# Designing a minibinder against an orphan protein from Pseudoalteromonadaceae

The target was an orphan protein from Pseudoalteromonadaceae.

Target sequence: MSDIQFLNVDLEIESKQDIAQLVSDLGKSAMVLHYDKDETRQLARIEANIDVTSPDSAINHLCELIESCSRNALKQWLTCTKRTFDIGFQSGRNPKCFNQALHADTLLRISAIGAGIEITLYPVE

Starting binder sequence: MSEEEFDEFLEKLKNADIEERVKLINEFLSEVKREAGKKLAIVLGDAQQMLKNVKTKESLEHFLLRLWKDVAKGGYEGGDELLKMISEMVKVVQ

The two are predicted to dock like this:
Amino acid sequence: MSDIQFLNVDLEIESKQDIAQLVSDLGKSAMVLHYDKDETRQLARIEANIDVTSPDSAINHLCELIESCSRNALKQWLTCTKRTFDIGFQSGRNPKCFNQALHADTLLRISAIGAGIEITLYPVE
Amino acid sequence: MSEEEFDEFLEKLKNADIEERVKLINEFLSEVKREAGKKLAIVLGDAQQMLKNVKTKESLEHFLLRLWKDVAKGGYEGGDELLKMISEMVKVVQ
């Protein structure tokens, strides 16, 4: 079995304003792993609550949830100072060449909602 | 959970079919959750919900790796020990 694997995508959001409605709307159909509030900001980490097999499918799933949010939740989305899809991989030595694609339509969808991409590698022992 | 108790758990896990593995891992997560802080307990509870849908060896391995990542990324108190235990479970179910 390959050492290198796609694991999941985390949607990471942060705002200086309240995002409770956004987190609540997303939480109806996703897992909210972290929702932290303090005097200066709110931040949350959200993941698909279904099994996802590629970054492309995971991001399209999360985009669908964001696009389907209530008007008030979408207003909160627009206030966010961070809107990022963090793509997680197990790192390793095999295969010698590993690739995962984001299709052009997916990139347009990400841009349309004002989100960015990060890539995180995890050296799972 | 003691090191001896965990070793016994790993032996049970090694000899179990997929349905029993899911049950054993769910019980393990419940035990860890009882001593976890609030943030980690939420992560483990969400993982238990996802675990209900695991039906194959390949999806069980992926589930454990995904959980490892969530624990690692979160930086929770007690998380380093849990990461080691999850890694051992991955080796057993591979």

All the structures and outcomes described here came from model predictions, and none was measured in an experiment.

## Step 1: R66H and K73W

In this model, R66H with K73W appeared to leave the binder far worse at binding the target, so the starting design remained the template, the best design so far. On binder helix 4, R66 had formed a salt bridge with target E47, and K73 with target D10, E12 and D86. The variant could not be placed reliably. Removing positive charge opposite these acids was a likely cause, though neither replacement could be blamed alone.

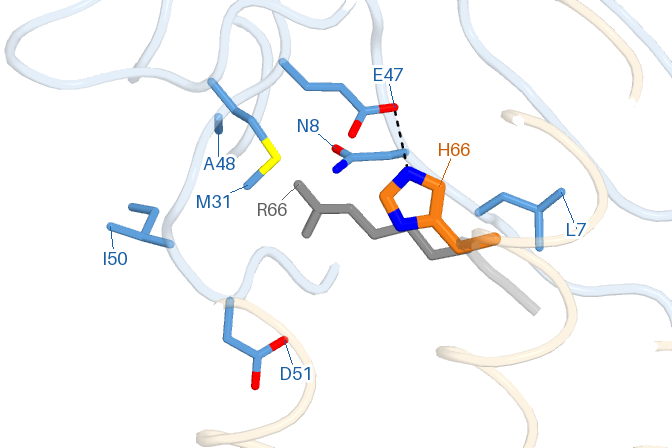
R66H near target N8, E47 and A48, with the old side chain in gray, the new one in orange and target residues in blue. In every panel, a dashed line is a polar contact in that particular model; the text goes by what most predictions agree on, which may be fewer bonds.

## Step 2: D46F, M50R and N53R

According to the prediction, the D46F, M50R and N53R variant bound better than the template, and it became the new one. All three sat on helix 3. D46 had rested against target M31, while F46 covered both M31 and L33, plausibly a better match for that hydrophobic patch. R53 added a salt bridge to target D51 where N53 had made no lasting contact. R50 only grazed target M31, giving up methionine's packing against M31, N49 and I50, so the three replacements may not all have helped.

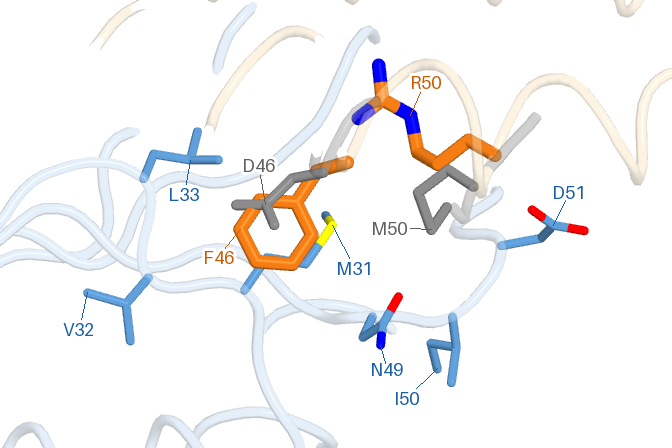
D46F and M50R beside target M31, L33, N49 and I50.

## Step 3: R53K and W68Y

With R53K and W68Y included, the binder was expected to underperform the template, and neither was kept. K53 retained the charge but lost the salt bridge to target D51, perhaps for lack of arginine's reach. On helix 4, W68 had spanned target Y122 and V124, whereas the smaller tyrosine reached only V124. Binder A72 picked up contact with target Y122, apparently without making up the difference.

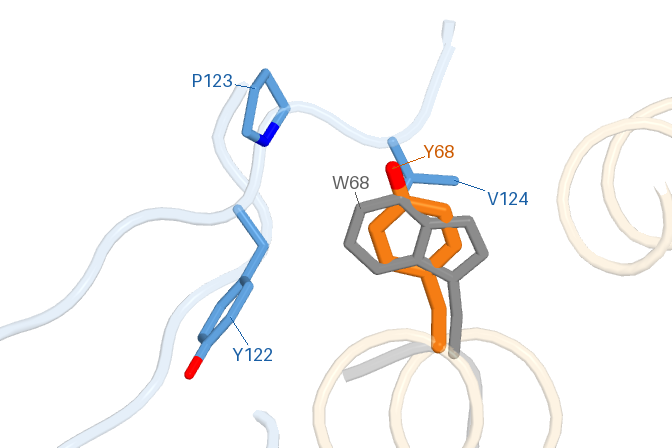
W68Y beside target Y122, P123 and V124.

## Step 4: F46I and K69Y

In the model, F46I with K69Y made binding far worse, and the template stood. F46 had covered target M31 and L33. K69, on helix 4, had lain against target L7 and Y122 while pairing with D10 and E47. Lysine offers both a hydrocarbon stem and a charged tip, and tyrosine cannot supply that charge. No dependable complex emerged to show which loss mattered more.

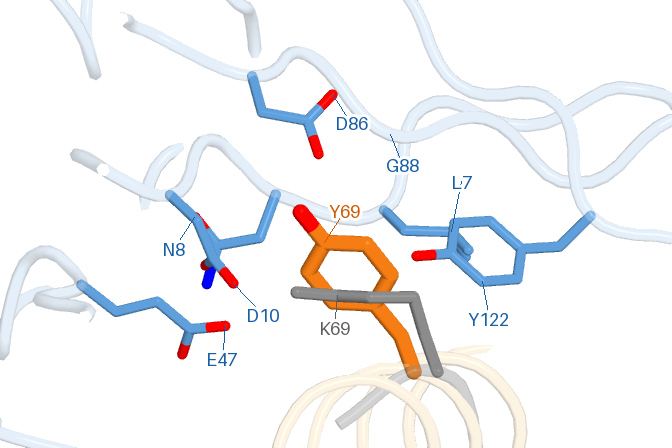
K69Y among target L7, D10, E47 and Y122.

## Step 5: R50F and H62Y

The prediction had the R50F and H62Y variant binding far worse than the template, so it was dropped. R50 had only brushed target M31, but H62 on helix 4 had hydrogen bonded to the backbone of target F6 and L7. A longer tyrosine may have fitted poorly against that strand, though the variant's placement was too uncertain to confirm this or to clear R50F.

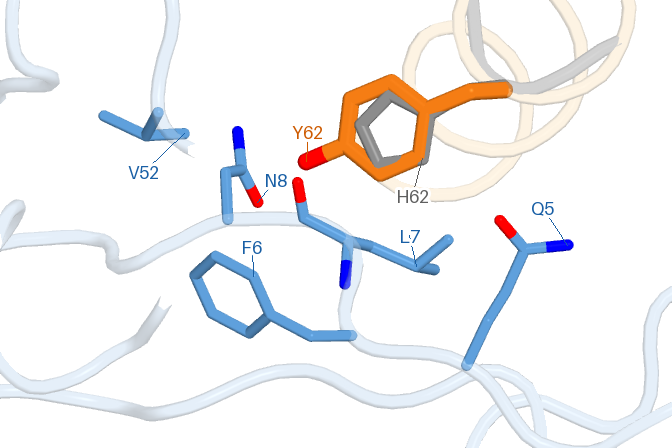
H62Y near target Q5, F6 and L7, with the variant overlaid on the earlier design's pose.

## Step 6: R53E and K69E

Carrying R53E and K69E, the binder was predicted to fall far short of the template, which stayed in place. Both replacements reversed a charge within a salt bridge: R53 had paired with target D51, and K69 with target D10 and E47. The model found no convincing binding arrangement, as might be expected if the new glutamates repelled those acids.

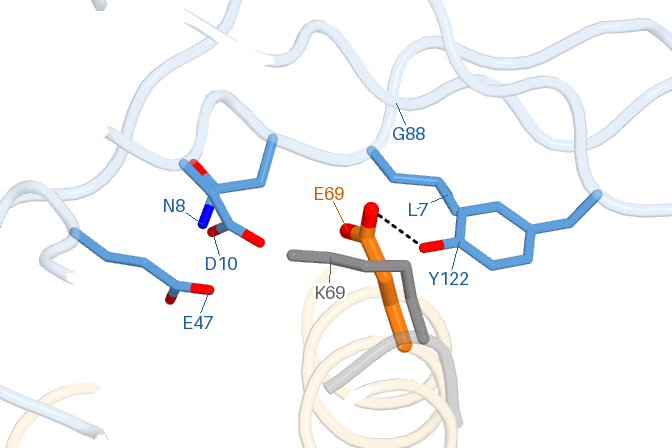
K69E near target L7, D10, E47 and Y122.

## Step 7: I42M, E61K and K69Y

In this model, I42M, E61K and K69Y together appeared to leave the binder far worse at binding, and all were discarded. I42 on helix 3 had only skimmed target V32 and L33, as had E61 on helix 4 with target Q5. The variant had no trustworthy docked position. Suspicion fell mainly on K69Y, which removed a well-connected lysine and had also featured in step 4.

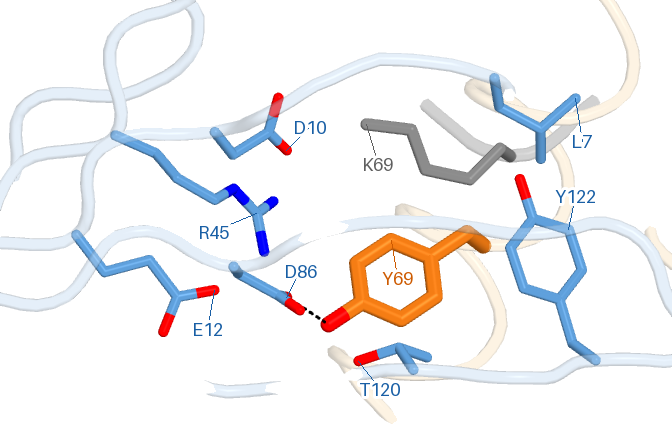
K69Y with target D10, E12, D86 and Y122.

## Step 8: K69F and K73N

According to the prediction, the K69F and K73N variant bound far worse than the template and was not kept. Between them, the two lysines had paired with target D10, E12, E47 and D86. Neither phenylalanine nor asparagine can balance that acidic cluster, which probably explained why the model could not settle on a complex.

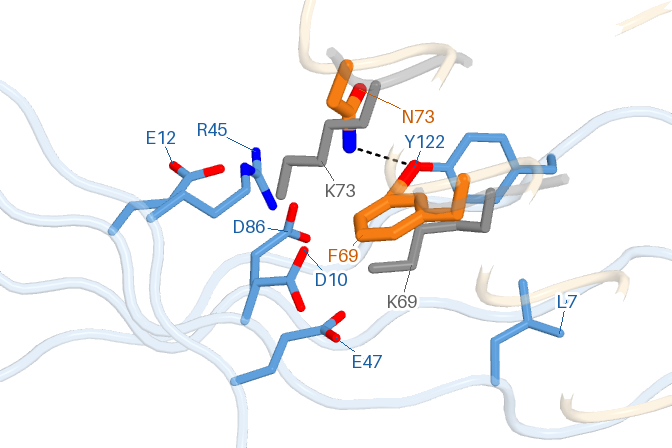
K73N and K69F opposite target D10, E12, E47 and D86.

## Step 9: D70L and K73Y

With D70L and K73Y included, the binder was expected to underperform the template by a wide margin, and both were dropped. D70 on helix 4 had sat close to the like charges of target D10 and E47, so leucine could in principle have eased some repulsion. However, K73Y removed the charge that paired with target D10, E12 and D86. The binder's position became uncertain, and any benefit of D70L could not be seen.

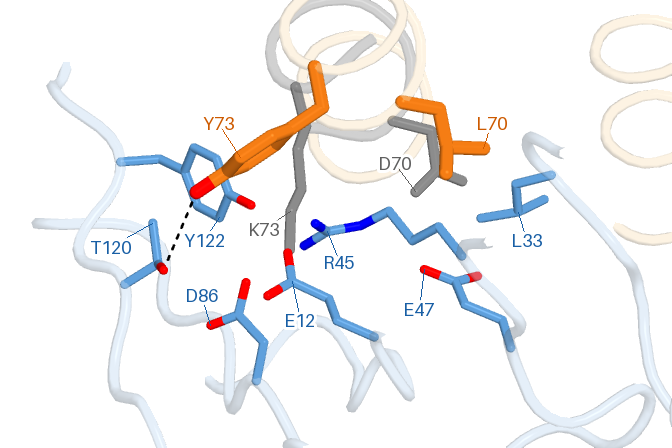
K73Y and D70L near target E12, L33, R45, E47 and D86.

## Step 10: H62K and E88R

In the model, H62K with E88R appeared to improve binding, and this variant became the template. K62 kept histidine's hydrogen bond to the target F6 backbone and traded its L7 contacts for packing and a hydrogen bond with Q5. Elsewhere, binder R50 gained a salt bridge to target E47, and binder R66 gained hydrogen bonds to the backbone of target L7 and V52. Position 88 on helix 5 made no persistent contact before or after, so H62K was the likelier contributor.

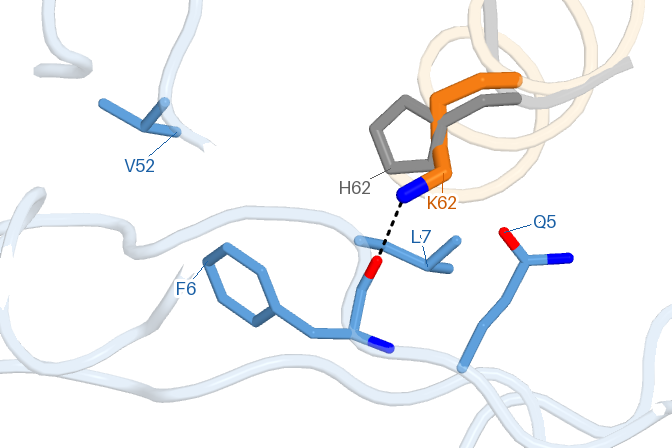
H62K beside target Q5, F6, L7 and V52.

## Step 11: L65F, R66M and K73M

The L65F, R66M and K73M variant was predicted to bind worse than the template and was set aside. On helix 4, F65 touched target L7 and Q90 but lost leucine's contact with V124, and binder W68 came away from target Y122 and V124. M66 lay against target L7 and N8 without arginine's polar bonds. M73 still packed against target R45 but could not pair with E12 or D86. Lost packing and lost charge could both have contributed.

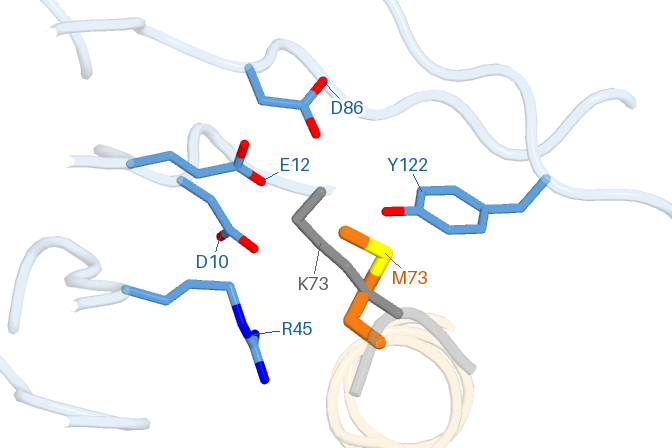
K73M among target D10, E12, R45, D86 and Y122.

## Step 12: K39R and R66I

With K39R and R66I included, the binder was expected to outbind the template, and both were carried forward. On helix 3, R39 kept lysine's contacts with target H34 and D36 and added a hydrogen bond to H34. I66 gave up arginine's backbone hydrogen bonds and its salt bridge to target D51, and nestled against target L7 and N8. Binder K62 shifted its hydrogen bonding from target Q5 and F6 to the V52 backbone. A compact residue at 66 may have let its neighbors settle, though its effect was not isolated.

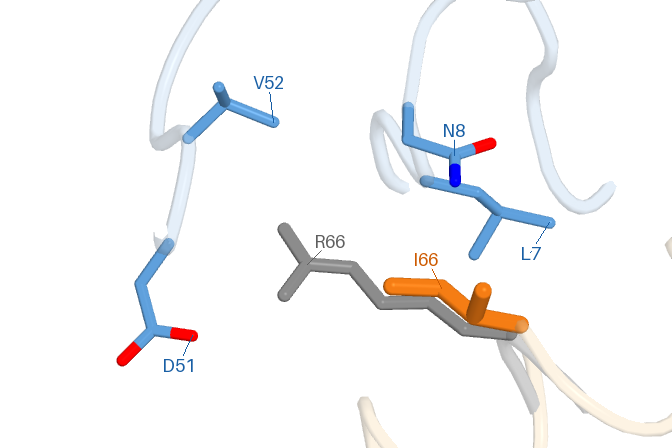
R66I near target L7, N8, D51 and V52.

## Step 13: I66K and K69T

In this model, I66K with K69T left the binder far worse at binding, so the template was unchanged. K66 touched target L7 but no longer N8. T69 preserved the hydrogen bond to target N8 and the contact with Y122, yet lost L7 and the salt bridges to D10 and E47. This suggested that a short polar side chain could not substitute for lysine's length and charge at 69.

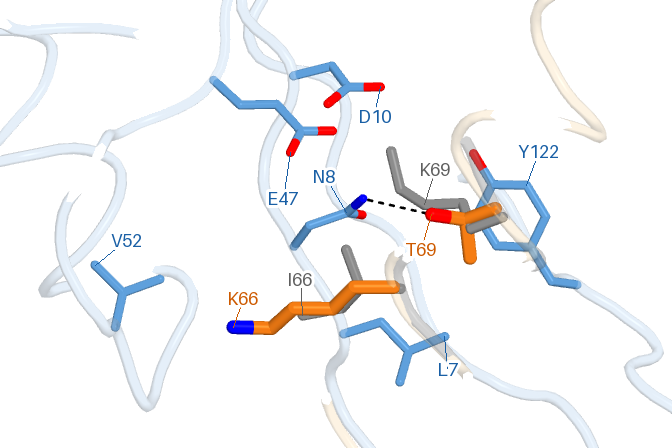
K69T and I66K beside target L7, N8, D10 and E47.

## Step 14: R50I and I66R

According to the prediction, the R50I and I66R variant bound worse than the template, and it was discarded. R66 recovered its bonds to target L7, V52 and D51, but binder R53 lost its own salt bridge to target D51, hinting that the arginines competed for it. I50 stayed against target M31 but could not pair with E47. The restored polar contacts thus came with losses elsewhere.

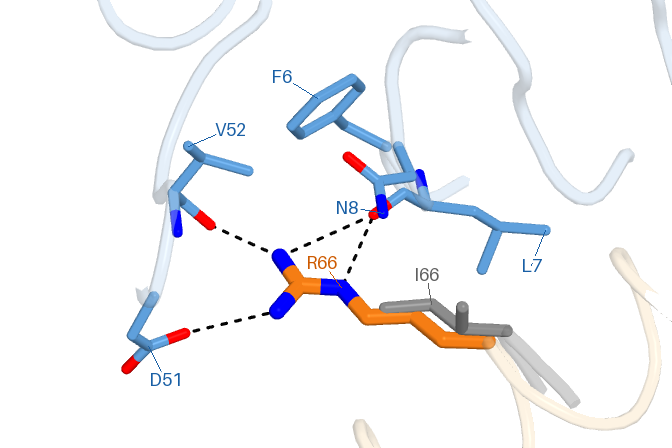
I66R near target L7, D51 and V52.

## Step 15: F46M and D70E

Carrying F46M and D70E, the binder was predicted to fall far below the template, and neither was retained. M46 reached only target M31, where phenylalanine had covered M31, V32 and L33. E70 touched target L33 but remained near the like charge of E47, and the backbone hydrogen bond with target R45 disappeared. Binder R50 also lost its salt bridge to target E47. Thinner hydrophobic cover and a longer acid in an acidic region were both plausible causes.

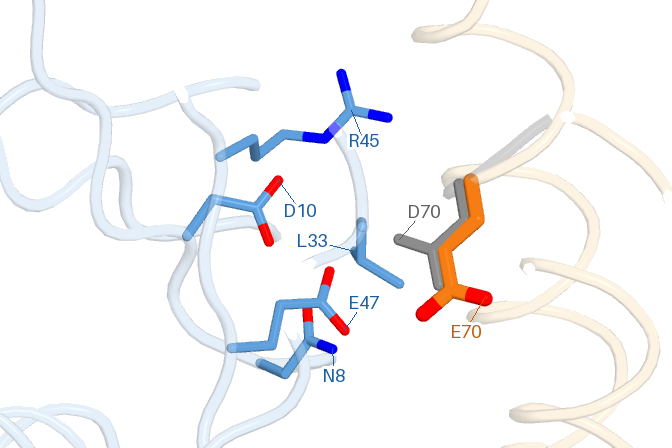
D70E among target D10, L33, R45 and E47.

## Step 16: R39K and K91R

In the model, R39K with K91R appeared to leave the binder no better or worse at binding, and the template stayed. K39 held the salt bridge to target D36, although both it and binder Y76 lost contact with target H34. On helix 5, R91 bonded to the target E125 backbone just as lysine had. The tolerance for reverting position 39 suggested that R66I had mattered more in step 12.

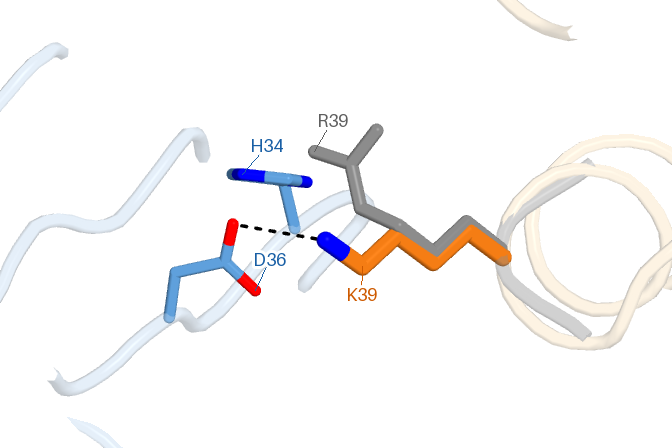
R39K beside target H34 and D36.

## Step 17: R39N and Y76N

The prediction had the R39N and Y76N variant binding about as well as the template, which was retained. N39 merely grazed target H34 and lost the salt bridge to D36, while N76, in a binder loop, lost tyrosine's hold on target H34. Binder I42 gained contact with target L33, and binder D70 gained a salt bridge to target R45. Either these gains compensated or the lost contacts had contributed little.

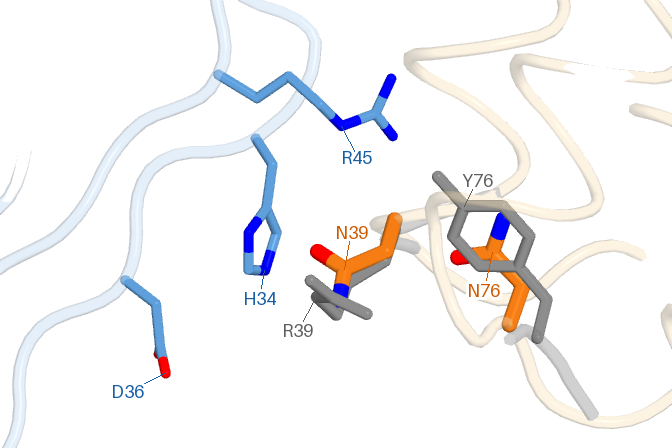
R39N and Y76N near target H34, D36 and R45.

## Step 18: R39S, R53E and W68Y

With R39S, R53E and W68Y included, the binder was expected to underperform the template, and none was adopted. S39 made no lasting contact, E53 lost arginine's bonds to target N49 and D51, and Y68 again kept target V124 but missed Y122. Since position 39 had tolerated other replacements, positions 53 and 68 were the likelier causes, echoing step 3.

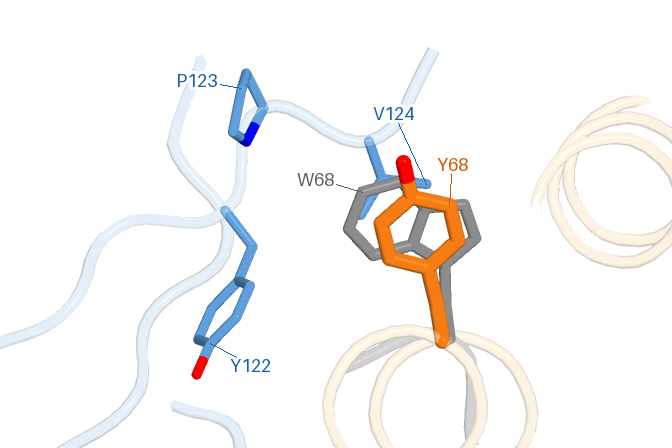
W68Y next to target Y122, P123 and V124.

## Step 19: F46D and L65F

In this model, F46D with L65F appeared to weaken binding, so the template stood. D46 kept only target M31 from the hydrophobic patch. F65 reached target S2 but lost V124, and binder W68 slid from target Y122 and V124 to P123. W68 had lost the same partners in step 11, suggesting that a ring at 65 disturbed the neighboring tryptophan.

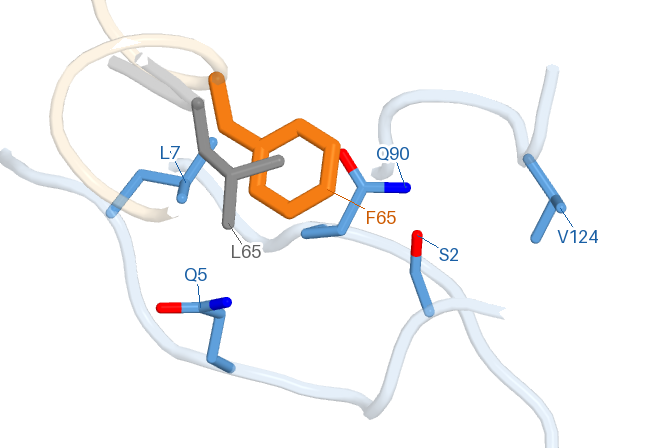
L65F among target S2, Q5, L7, Q90 and V124.

## The final design and what this target wanted

The best design overall came from step 12 and was predicted to bind far better than the start. It carried K39R, D46F, M50R, N53R, H62K, R66I and E88R, and its interface was modelled with confidence.

Final binder sequence: MSEEEFDEFLEKLKNADIEERVKLINEFLSEVKREAGKRLAIVLGFAQQRLKRVKTKESLEKFLLILWKDVAKGGYEGGDELLKMISRMVKVVQ

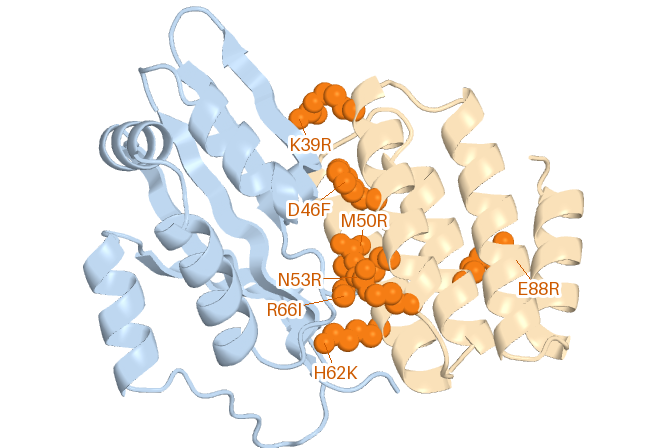
The whole final complex, with the target in pale blue, the binder in pale orange and side chains that differ from the start as orange spheres.

Because replacements always came in groups, the preferences at single positions remained inferences. Above all, the predictions favored long, positive side chains at binder positions 69 and 73, facing target D10, E12, E47 and D86. Every variant lacking either lysine fared worse, usually by a large margin.

Around that charged center, they favored well-fitted hydrophobic residues: binder F46 over target M31, V32 and L33, binder L65 and I66 against target L7, and binder W68 across target Y122 and V124. The preferred polar partners were binder R50 for target E47, binder R53 for target D51, and a flexible binder K62 for the target backbone. Binder positions 39, 76 and 91 appeared more forgiving.

The predictions argued against neutral or acidic residues at binder position 69, neutral ones at 73, and glutamate at 53 or 70. They also disfavored variants with tyrosine at 62, phenylalanine at 65, or smaller side chains in place of F46 and W68.